Mutational analysis of an antibody Fv against an ArsR-type helix-turn-helix protein

The site on this target, an HTH arsR-type domain-containing protein from Pseudomonadota, posed a problem of mixed chemistry: its largely helical surface placed charged and polar side chains directly beside nonpolar ones. All structures and binding outcomes below were computed, and none was measured.

Target sequence: MTRIPKEKIISASEGLRAIAHEVRLSVLCNLLNGPMCVQELMEATGAAQSNLSQHLAKMRLMGVICNEKRGQQVYYRIANPAFSELVHALQNIYCPEMCKIAVKEG

Starting Fv: VH: QVQLKESGPGLVQPSQTLSLTCTVSGFSPTEHLDNWVRQATGRGLEWMGGVSNSGFKDYNSALKSRLTITRDTSKSQVFLKMHSLQSEDTATYYCARLGFDEQGTPRGMHAWGQGTTVTVSS VL: DIQMTQSPASLSASLGETVTIECRASEDIENLLAWYQQKPGKSPQLLIYNADKLATGVPSRFSGSGSGTQYSLKINSLQSEDVASYFCQHIYQPPLTFGGGTKLELK

Modelled complex:
Amino acid sequence: MTRIPKEKIISASEGLRAIAHEVRLSVLCNLLNGPMCVQELMEATGAAQSNLSQHLAKMRLMGVICNEKRGQQVYYRIANPAFSELVHALQNIYCPEMCKIAVKEG
Amino acid sequence: QVQLKESGPGLVQPSQTLSLTCTVSGFSPTEHLDNWVRQATGRGLEWMGGVSNSGFKDYNSALKSRLTITRDTSKSQVFLKMHSLQSEDTATYYCARLGFDEQGTPRGMHAWGQGTTVTVSS
Amino acid sequence: DIQMTQSPASLSASLGETVTIECRASEDIENLLAWYQQKPGKSPQLLIYNADKLATGVPSRFSGSGSGTQYSLKINSLQSEDVASYFCQHIYQPPLTFGGGTKLELK
Repeated sequence: MTRIPKEKIISASEGLRAIAHEVRLSVLCNLLNGPMCVQELMEATGAAQSNLSQHLAKMRLMGVICNEKRGQQVYYRIANPAFSELVHALQNIYCPEMCKIAVKEG
Repeated sequence: QVQLKESGPGLVQPSQTLSLTCTVSGFSPTEHLDNWVRQATGRGLEWMGGVSNSGFKDYNSALKSRLTITRDTSKSQVFLKMHSLQSEDTATYYCARLGFDEQGTPRGMHAWGQGTTVTVSS
Repeated sequence: DIQMTQSPASLSASLGETVTIECRASEDIENLLAWYQQKPGKSPQLLIYNADKLATGVPSRFSGSGSGTQYSLKINSLQSEDVASYFCQHIYQPPLTFGGGTKLELK
């Protein structure tokens, strides 16, 4: 096939919209380093719990992230490794420091 | 303002494949999940599966082995195909759209089709 | 899978009364709960989402509350047009399961 089907191009465009938000991109950047619970994501993104929960729900429903229970806590991870590669590409294009997790040393 | 309408055969035989179409109109593109939900007479609502506007799909595990949901964005249509029909698959089948509000909060299924009744008879 | 348990299964009430319908999730669903109204022969219609947010066009006599695993739908000043079946649903993650329903009748 020498031409990408139009349906695939449309699906990719809509998939980009699912992650195109400062909170959602910040979550994805942090998840590049492995699974994180809600408390860790709140601290890393600076988002309030209710706002973060809404964005996590959107990404879960759209298939960008998934969760797993570890005891009493819920951890999130990127559902498809291809999204990790996409986030890295955005980092390379716009800001190499975009996905750098700020580690505060005591 | 978004409108959904189901269409397909009303009567099918056991072991046959069900094919339903959900046609969507009155819409501009936004993030959403289009879902199939069925309701047998005198029973509750059963989520069957859904497909997002980006093509992500998920299914009810009880139905997954015989259920396929697809979309044709150019025709604004979502399809349900379910193999190996049995009498317990007799139900009204709805398509329903789950969208998000302006803050990104999932709205639940805020638009429903009128439903189509499928009878599986011997 | 997250199971949704709804109670009561049926309810009779008089015009003007306040009624409450309960919905319990088997796991924390983080307020990602919707309520639907379904009149006989009709499709469900969204009433409440995110536990307490009123859908567009829904009368303010409907309200939702709850958190974690326990949620409620309240109908203040019951009207005759409120005779219907009511369903809760979580939208936390697939499968997006529904409660068993509550049939509300006028007495």

Numbering is sequential along each chain rather than by an antibody convention. Binder residues are marked VH or VL, and unmarked residues belong to the target. Each trial modified the incumbent, the best design up to that point.

Trial 1. VH S52D and F100Y were combined with VL E27D and N50R. VH Ser52 had packed against Met62, and VH Phe100 against Lys58, Leu61 and Met62. VL Glu27 had paired with Lys69, while VL Asn50 grazed Gln54. The incumbent was predicted to remain by far the better binder. The variant could not be placed reliably, leaving the cause unresolved.

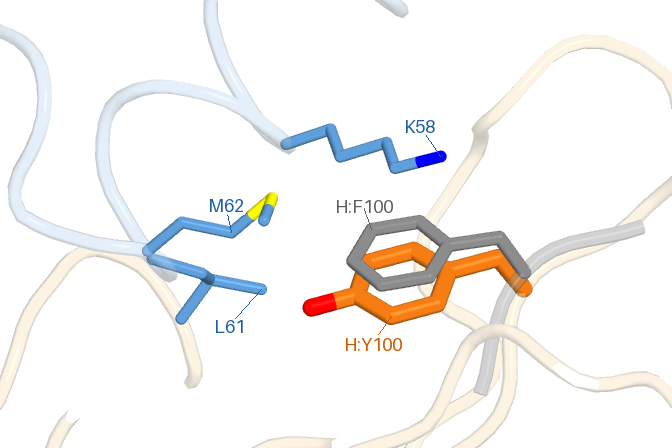
VH F100Y beside Lys58, Leu61 and Met62, with the old side chain gray, the new one orange and target residues blue. Only one of the repeated predictions is pictured each time, with dashes for its possible hydrogen bonds; some don't hold up in repeat predictions, and the text doesn't count them.

Trial 2. VH L98I, F100Q and T105Q accompanied VL Y92D. The original residues had, respectively, brushed Leu61, covered the Lys58/Leu61/Met62 patch, hydrogen-bonded to Gln54 and engaged Arg60. Binding was expected to decrease sharply. No dependable complex emerged, although removing two aromatic contacts at once was a plausible cause.

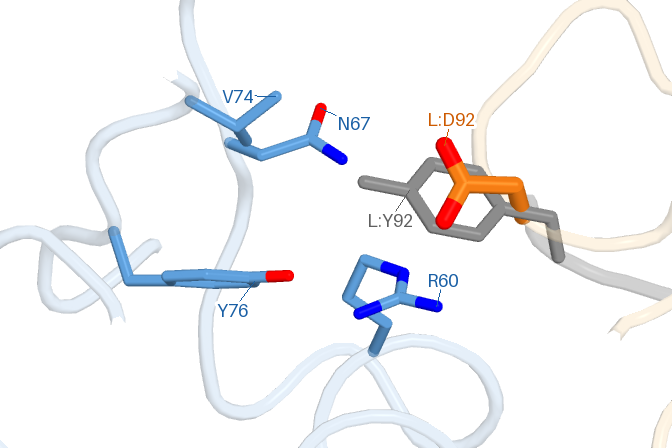
VL Y92D near Arg60, Asn67, Val74 and Tyr76.

Trial 3. VH N53G removed a CDR-H2 side chain that had packed against and hydrogen-bonded to Glu14. Predicted binding improved, and the variant became the incumbent. The glycine only skimmed Ser11 and Glu14, but VH Thr73 gained packing against Glu7, and VL Glu30 against Ser53. A smaller, more flexible residue may have let the Fv settle more closely.

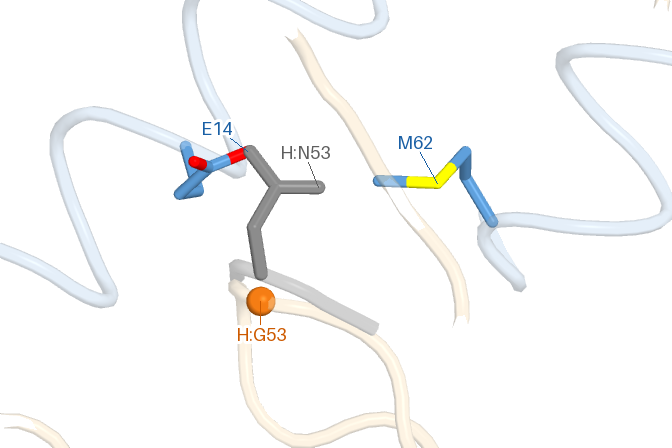
VH N53G with Glu14 and Met62.

Trial 4. VH F100E replaced the CDR-H3 ring lying against Lys58, Leu61 and Met62. The variant was predicted to outperform the incumbent and was carried forward. The glutamate formed a salt bridge with Lys58, and VH Gln103 gained hydrogen bonds to His21 and Arg24. These gains apparently outweighed the lost nonpolar packing and a lost hydrogen bond between VH Thr105 and Gln54.

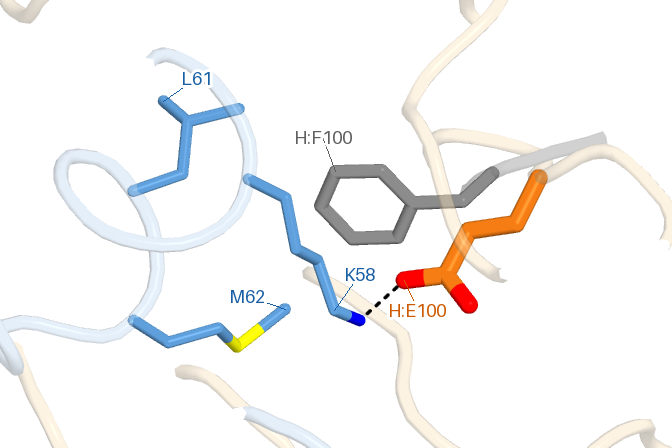
VH F100E beside Lys58, Leu61 and Met62.

Trial 5. VL Q93D altered a CDR-L3 residue hydrogen-bonded to Asn67. Binding was expected to stay about level, and the incumbent was kept. The shorter aspartate packed against Arg60 instead, perhaps an even exchange.

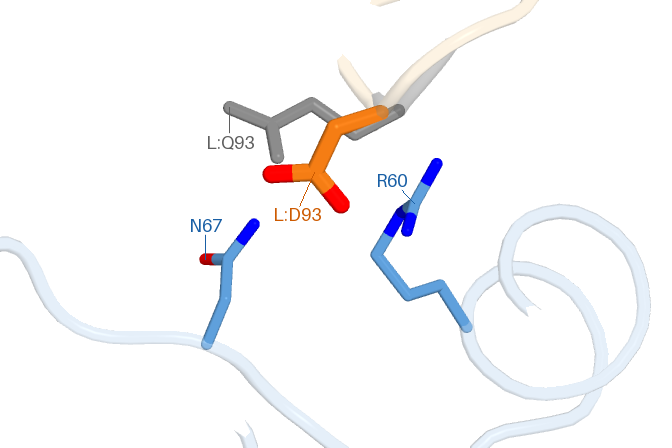
VL Q93D near Arg60 and Asn67.

Trial 6. VH E31T, F56Y and G99T were combined with VL I91L. VH Glu31 had contacted Arg17, hydrogen-bonded to the Ala18 backbone and formed a salt bridge with Lys58. VH Phe56 had covered Leu61, Met62 and Gly63, while the other two residues made little or no contact. Predicted binding was severely impaired. VH Thr31 hydrogen-bonded to Lys58 but lost the salt bridge and the Ala18 bond, and VH Gln103 released His21 and Arg24. The other mutated positions kept their contact patterns, so the lost polar interactions were a possible cause.

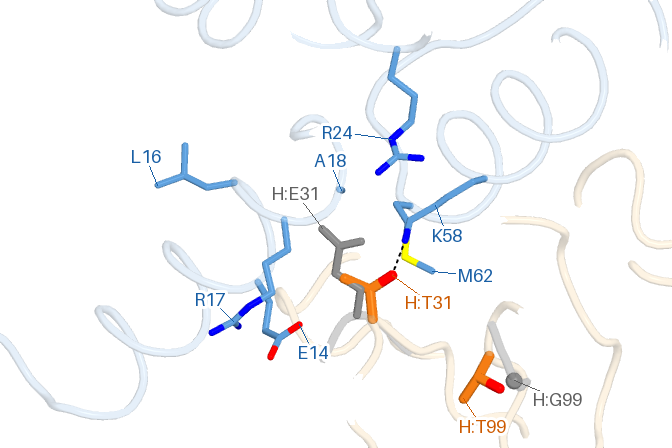
VH E31T and G99T, with nearby residues including Arg17, Ala18, Arg24 and Lys58.

Trial 7. VH P106R replaced a CDR-H3 proline resting against Lys58 and Leu61. The incumbent was predicted to bind far better. No reliable binding geometry was obtained, but a long cationic side chain may have been hard to accommodate beside Lys58.

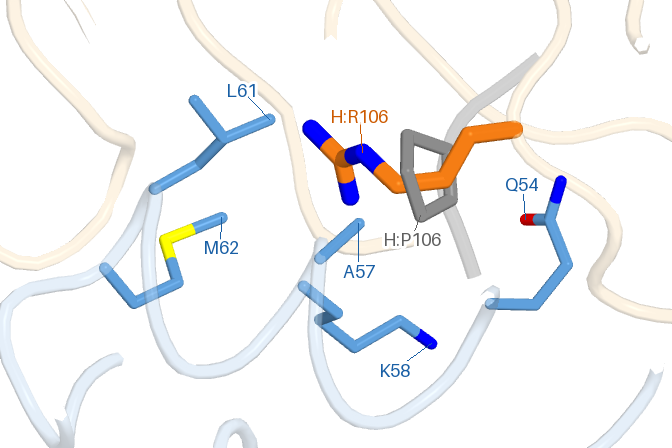
VH P106R near Gln54, Ala57, Lys58 and Leu61.

Trial 8. VH E31T, L33I and P106V accompanied VL L32I. VH Glu31 had engaged Arg17, Ala18 and Lys58, VH Leu33 had grazed Met62, and VH Pro106 had contacted Lys58 and Leu61. VL Leu32 had packed against Gln54 and Ala57. Binding was expected to decrease. VH Ile33 reached Leu61 and VH Val106 bonded to Gln54 through its backbone, but VH Thr31 lost Lys58, VL Ile32 packed loosely and VH Gln103 disengaged. The losses presumably dominated.

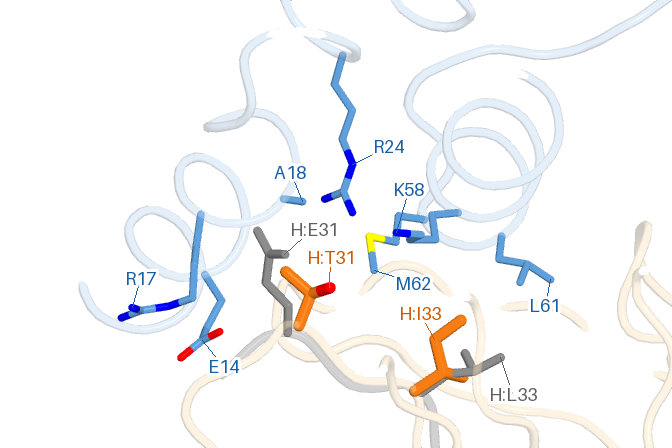
VH E31T and L33I near Arg17, Ala18, Lys58, Leu61 and Met62.

Trial 9. VH E31S shortened the CDR-H1 residue spanning Arg17, Ala18 and Lys58. Predicted binding was impaired. Serine hydrogen-bonded to Lys58, but the salt bridge, the Ala18 backbone bond and the VH Gln103 bonds to His21 and Arg24 disappeared. Together with the threonine variants, this suggested that a short side chain filled the position poorly.

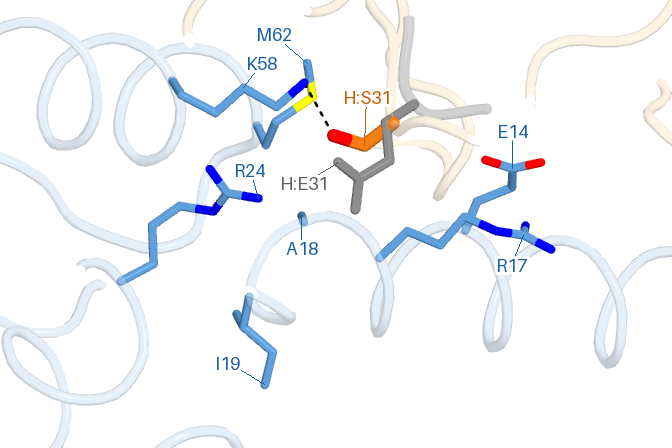
VH E31S near Arg17, Ala18 and Lys58.

Trial 10. VH P106A removed the ring that had packed against Lys58 and Leu61. The incumbent was predicted to remain much the stronger binder. Alanine scarcely reached either residue, and VH Gln103 again lost His21 and Arg24. In this incumbent, proline may have both supplied packing and held CDR-H3 in shape.

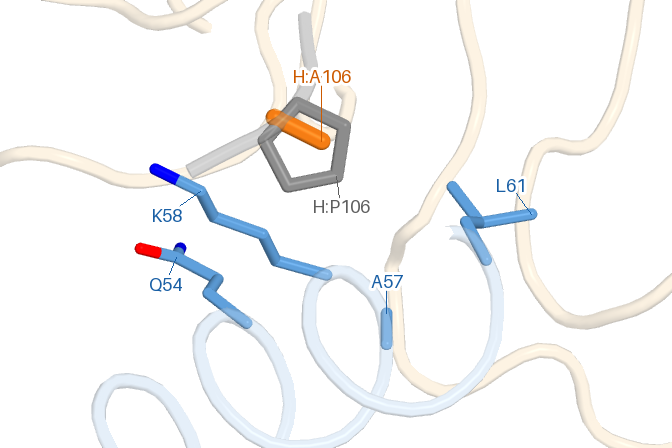
VH P106A beside Gln54, Ala57, Lys58 and Leu61.

Trial 11. VH E31L, G99T and Q103D were combined with VL Q93E. VH Glu31 had engaged Arg17, Ala18 and Lys58, and VH Gly99 had no stable partner. VH Gln103 had bonded to His21, Arg24 and His55, and VL Gln93 to Asn67. Binding was expected to stay roughly level, so the incumbent stood. VH Leu31 packed against all three former partners, VH Asp103 disengaged, and VL Glu93 kept Asn67 while adding a salt bridge to Lys69. Gains and losses seemed to cancel.

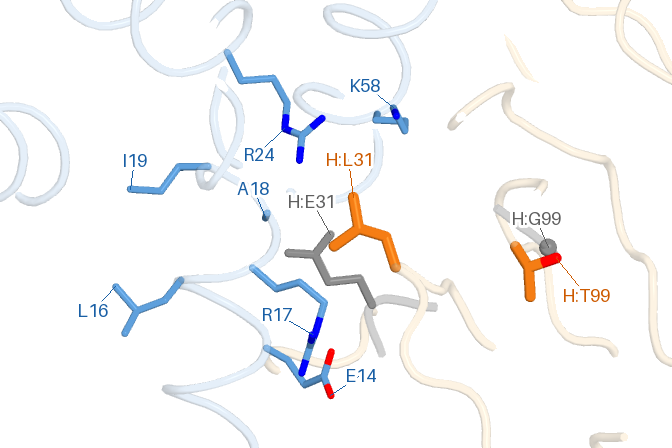
VH E31L and G99T near Arg17, Ala18, Arg24 and Lys58.

Trial 12. VH received E31Q, L33I, E100F and T105F. Both glutamates had formed salt bridges with Lys58, VH Leu33 had brushed Met62, and VH Thr105 had packed against Gln54 and His55. Predicted binding improved, and this variant became the incumbent. VH Gln31 hydrogen-bonded to Glu14, Lys58 and the backbones of Glu14 and Ala18, consistent with an amide's ability to both donate and accept. VH Ile33 and the restored VH Phe100 covered Leu61 and Met62, while VH Phe105 extended to Asn51. Broader packing and hydrogen bonding probably compensated for the salt bridges, although no single mutation could be credited.

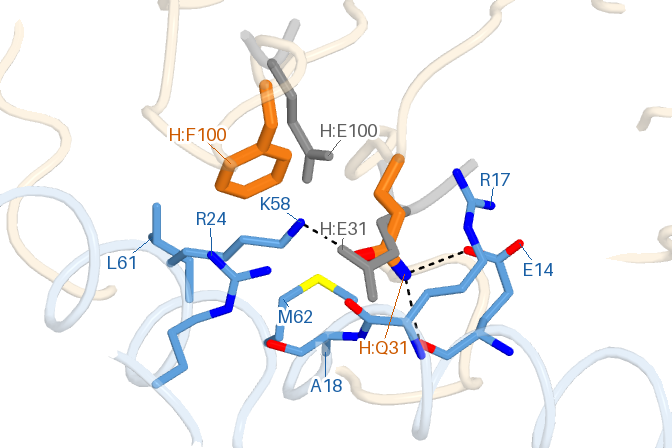
VH E31Q and E100F near Glu14, Ala18, Lys58, Leu61 and Met62.

Trial 13. VH S52T and S54I accompanied VL L32V and Y92K. The original residues had contacted Met62, Glu14, Ala57 and Arg60, respectively, with the tyrosine also hydrogen-bonded to Tyr76. The incumbent was predicted to remain the better binder. The first three positions kept their partners, but VL Lys92 made only glancing contacts and VH Thr73 lost some of its hold on Glu7 and Ile10. Exchanging an aromatic ring for a positive charge beside Arg60 may have contributed.

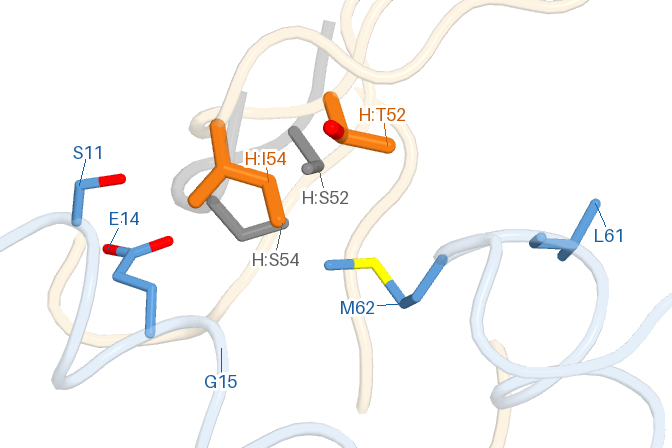
VH S54I and S52T near Ser11, Glu14 and Met62.

Trial 14. VH received F56H, Q103D, F105T and P106V. The original residues had engaged, in order, Leu61/Met62/Gly63, Arg24, Asn51/Gln54/His55 and Ala57. Binding was expected to stay about level, and the incumbent was retained. VH His56 lost Leu61, VH Asp103 lost Arg24 and VH Thr105 kept only Gln54, to which VH Val106 added a backbone hydrogen bond. The contacts did not explain why these losses were tolerated.

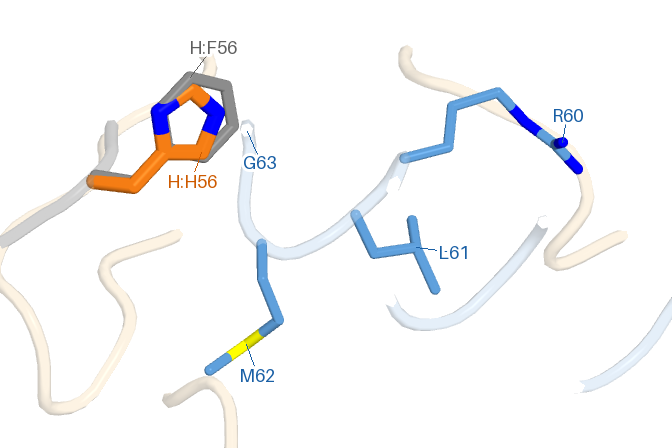
VH F56H beside Arg60, Leu61, Met62 and Gly63.

Trial 15. VH F56W, L98T and F100I were combined with VL P94G. All four original residues had touched Leu61, though VH Leu98 only lightly. Predicted binding was greatly impaired. VH Trp56 and Ile100 kept Met62, but none of the replacements packed against Leu61. Uncovering this leucine from several sides was the likeliest explanation.

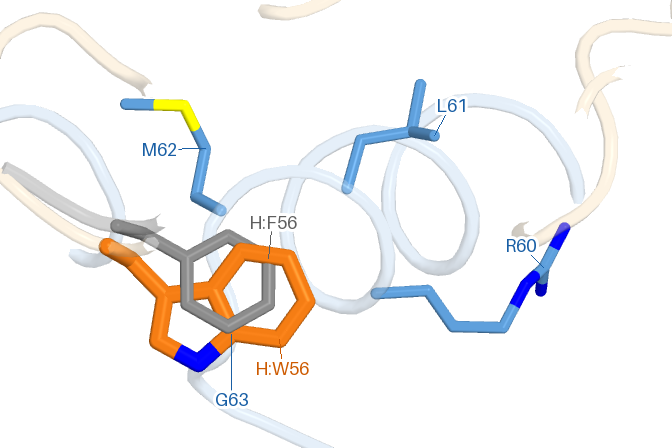
VH F56W beside Arg60, Leu61, Met62 and Gly63.

Trial 16. VH received G55D, G104S, F105E and P106A. The glycines had made little or no contact, VH Phe105 had covered Asn51, Gln54 and His55, and VH Pro106 had rested against Ala57. The variant was predicted roughly to match the incumbent and was not adopted. VH Ser104 hydrogen-bonded to Arg24 and Lys58, possibly offsetting reduced packing by VH Glu105 and Ala106. Given trial 10, the need for proline evidently depended on the surrounding sequence.

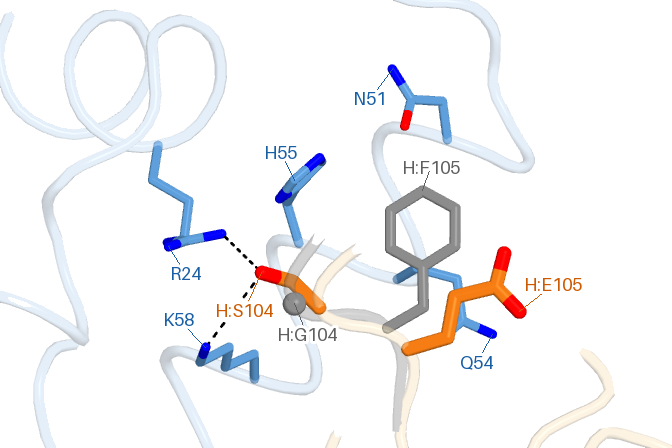
VH G104S and F105E near Arg24, Asn51, Gln54, His55 and Lys58.

Trial 17. VL E27W replaced a CDR-L1 residue that by then only grazed Lys69. Binding was expected to stay about level, leaving the incumbent in place. Tryptophan packed against Lys69 and Val74, contacts that were perhaps too peripheral to matter.

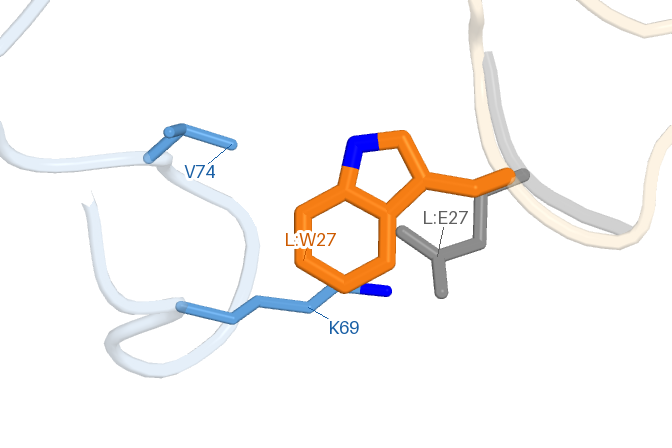
VL E27W beside Lys69 and Val74.

Trial 18. VL Y92W replaced the tyrosine that had packed against Arg60, bonded to it through the backbone and hydrogen-bonded to Tyr76. Predicted binding was essentially preserved, and the incumbent was kept. Tryptophan retained both Arg60 interactions but lost Tyr76, suggesting that the aromatic ring mattered more than the hydroxyl.

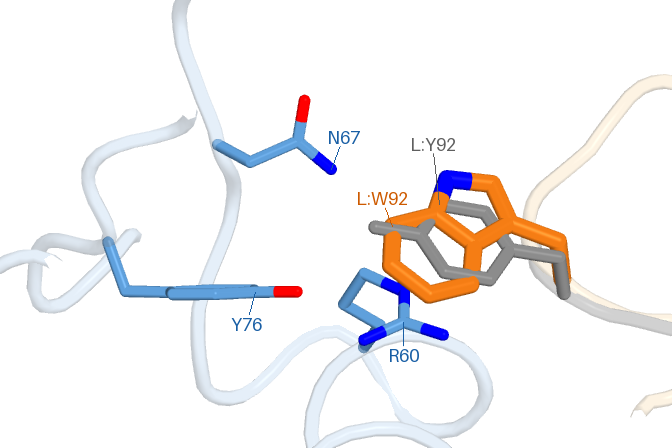
VL Y92W near Arg60, Asn67 and Tyr76.

The best design came from trial 12 and was predicted to bind far better than the starting Fv, with a confidently modelled interface. It carried VH E31Q, L33I, N53G and T105F, with VH position 100 restored to phenylalanine.

Final Fv: VH: QVQLKESGPGLVQPSQTLSLTCTVSGFSPTQHIDNWVRQATGRGLEWMGGVSGSGFKDYNSALKSRLTITRDTSKSQVFLKMHSLQSEDTATYYCARLGFDEQGFPRGMHAWGQGTTVTVSS VL: DIQMTQSPASLSASLGETVTIECRASEDIENLLAWYQQKPGKSPQLLIYNADKLATGVPSRFSGSGSGTQYSLKINSLQSEDVASYFCQHIYQPPLTFGGGTKLELK

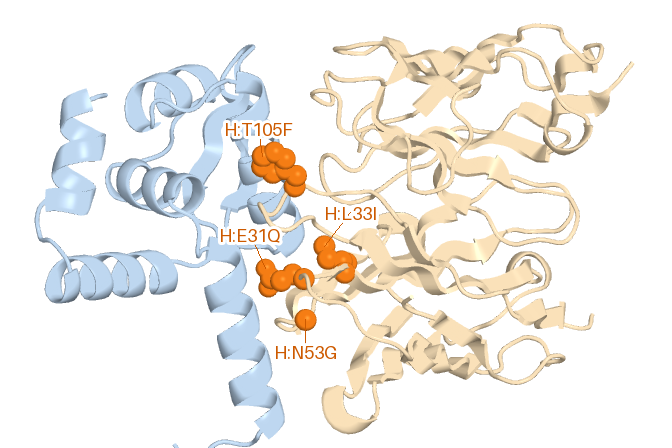
The final complex, with the target pale blue, the binder pale orange and side chains differing from the start shown as orange spheres.

Overall, the predictions favored nonpolar coverage of Leu61 and Met62, supplied by VH Ile33, Phe56 and Phe100, with VL Pro94 and Leu96 also against Leu61. They favored a polar partner for Lys58, either glutamate at VH 100 or, in the best combination, glutamine at VH 31 reaching Glu14 and Ala18 as well. Glycine suited VH 53, and an aromatic ring at VL 92 suited Arg60. VL 27 and 93 tolerated the replacements scored as level, as did VH 103 and 105 within some combinations. The predictions disfavored short hydroxyl side chains at VH 31, charged residues at VL 92 in the combinations tried, replacement of VH Pro106 without accompanying changes, and removal of several Leu61 contacts at once.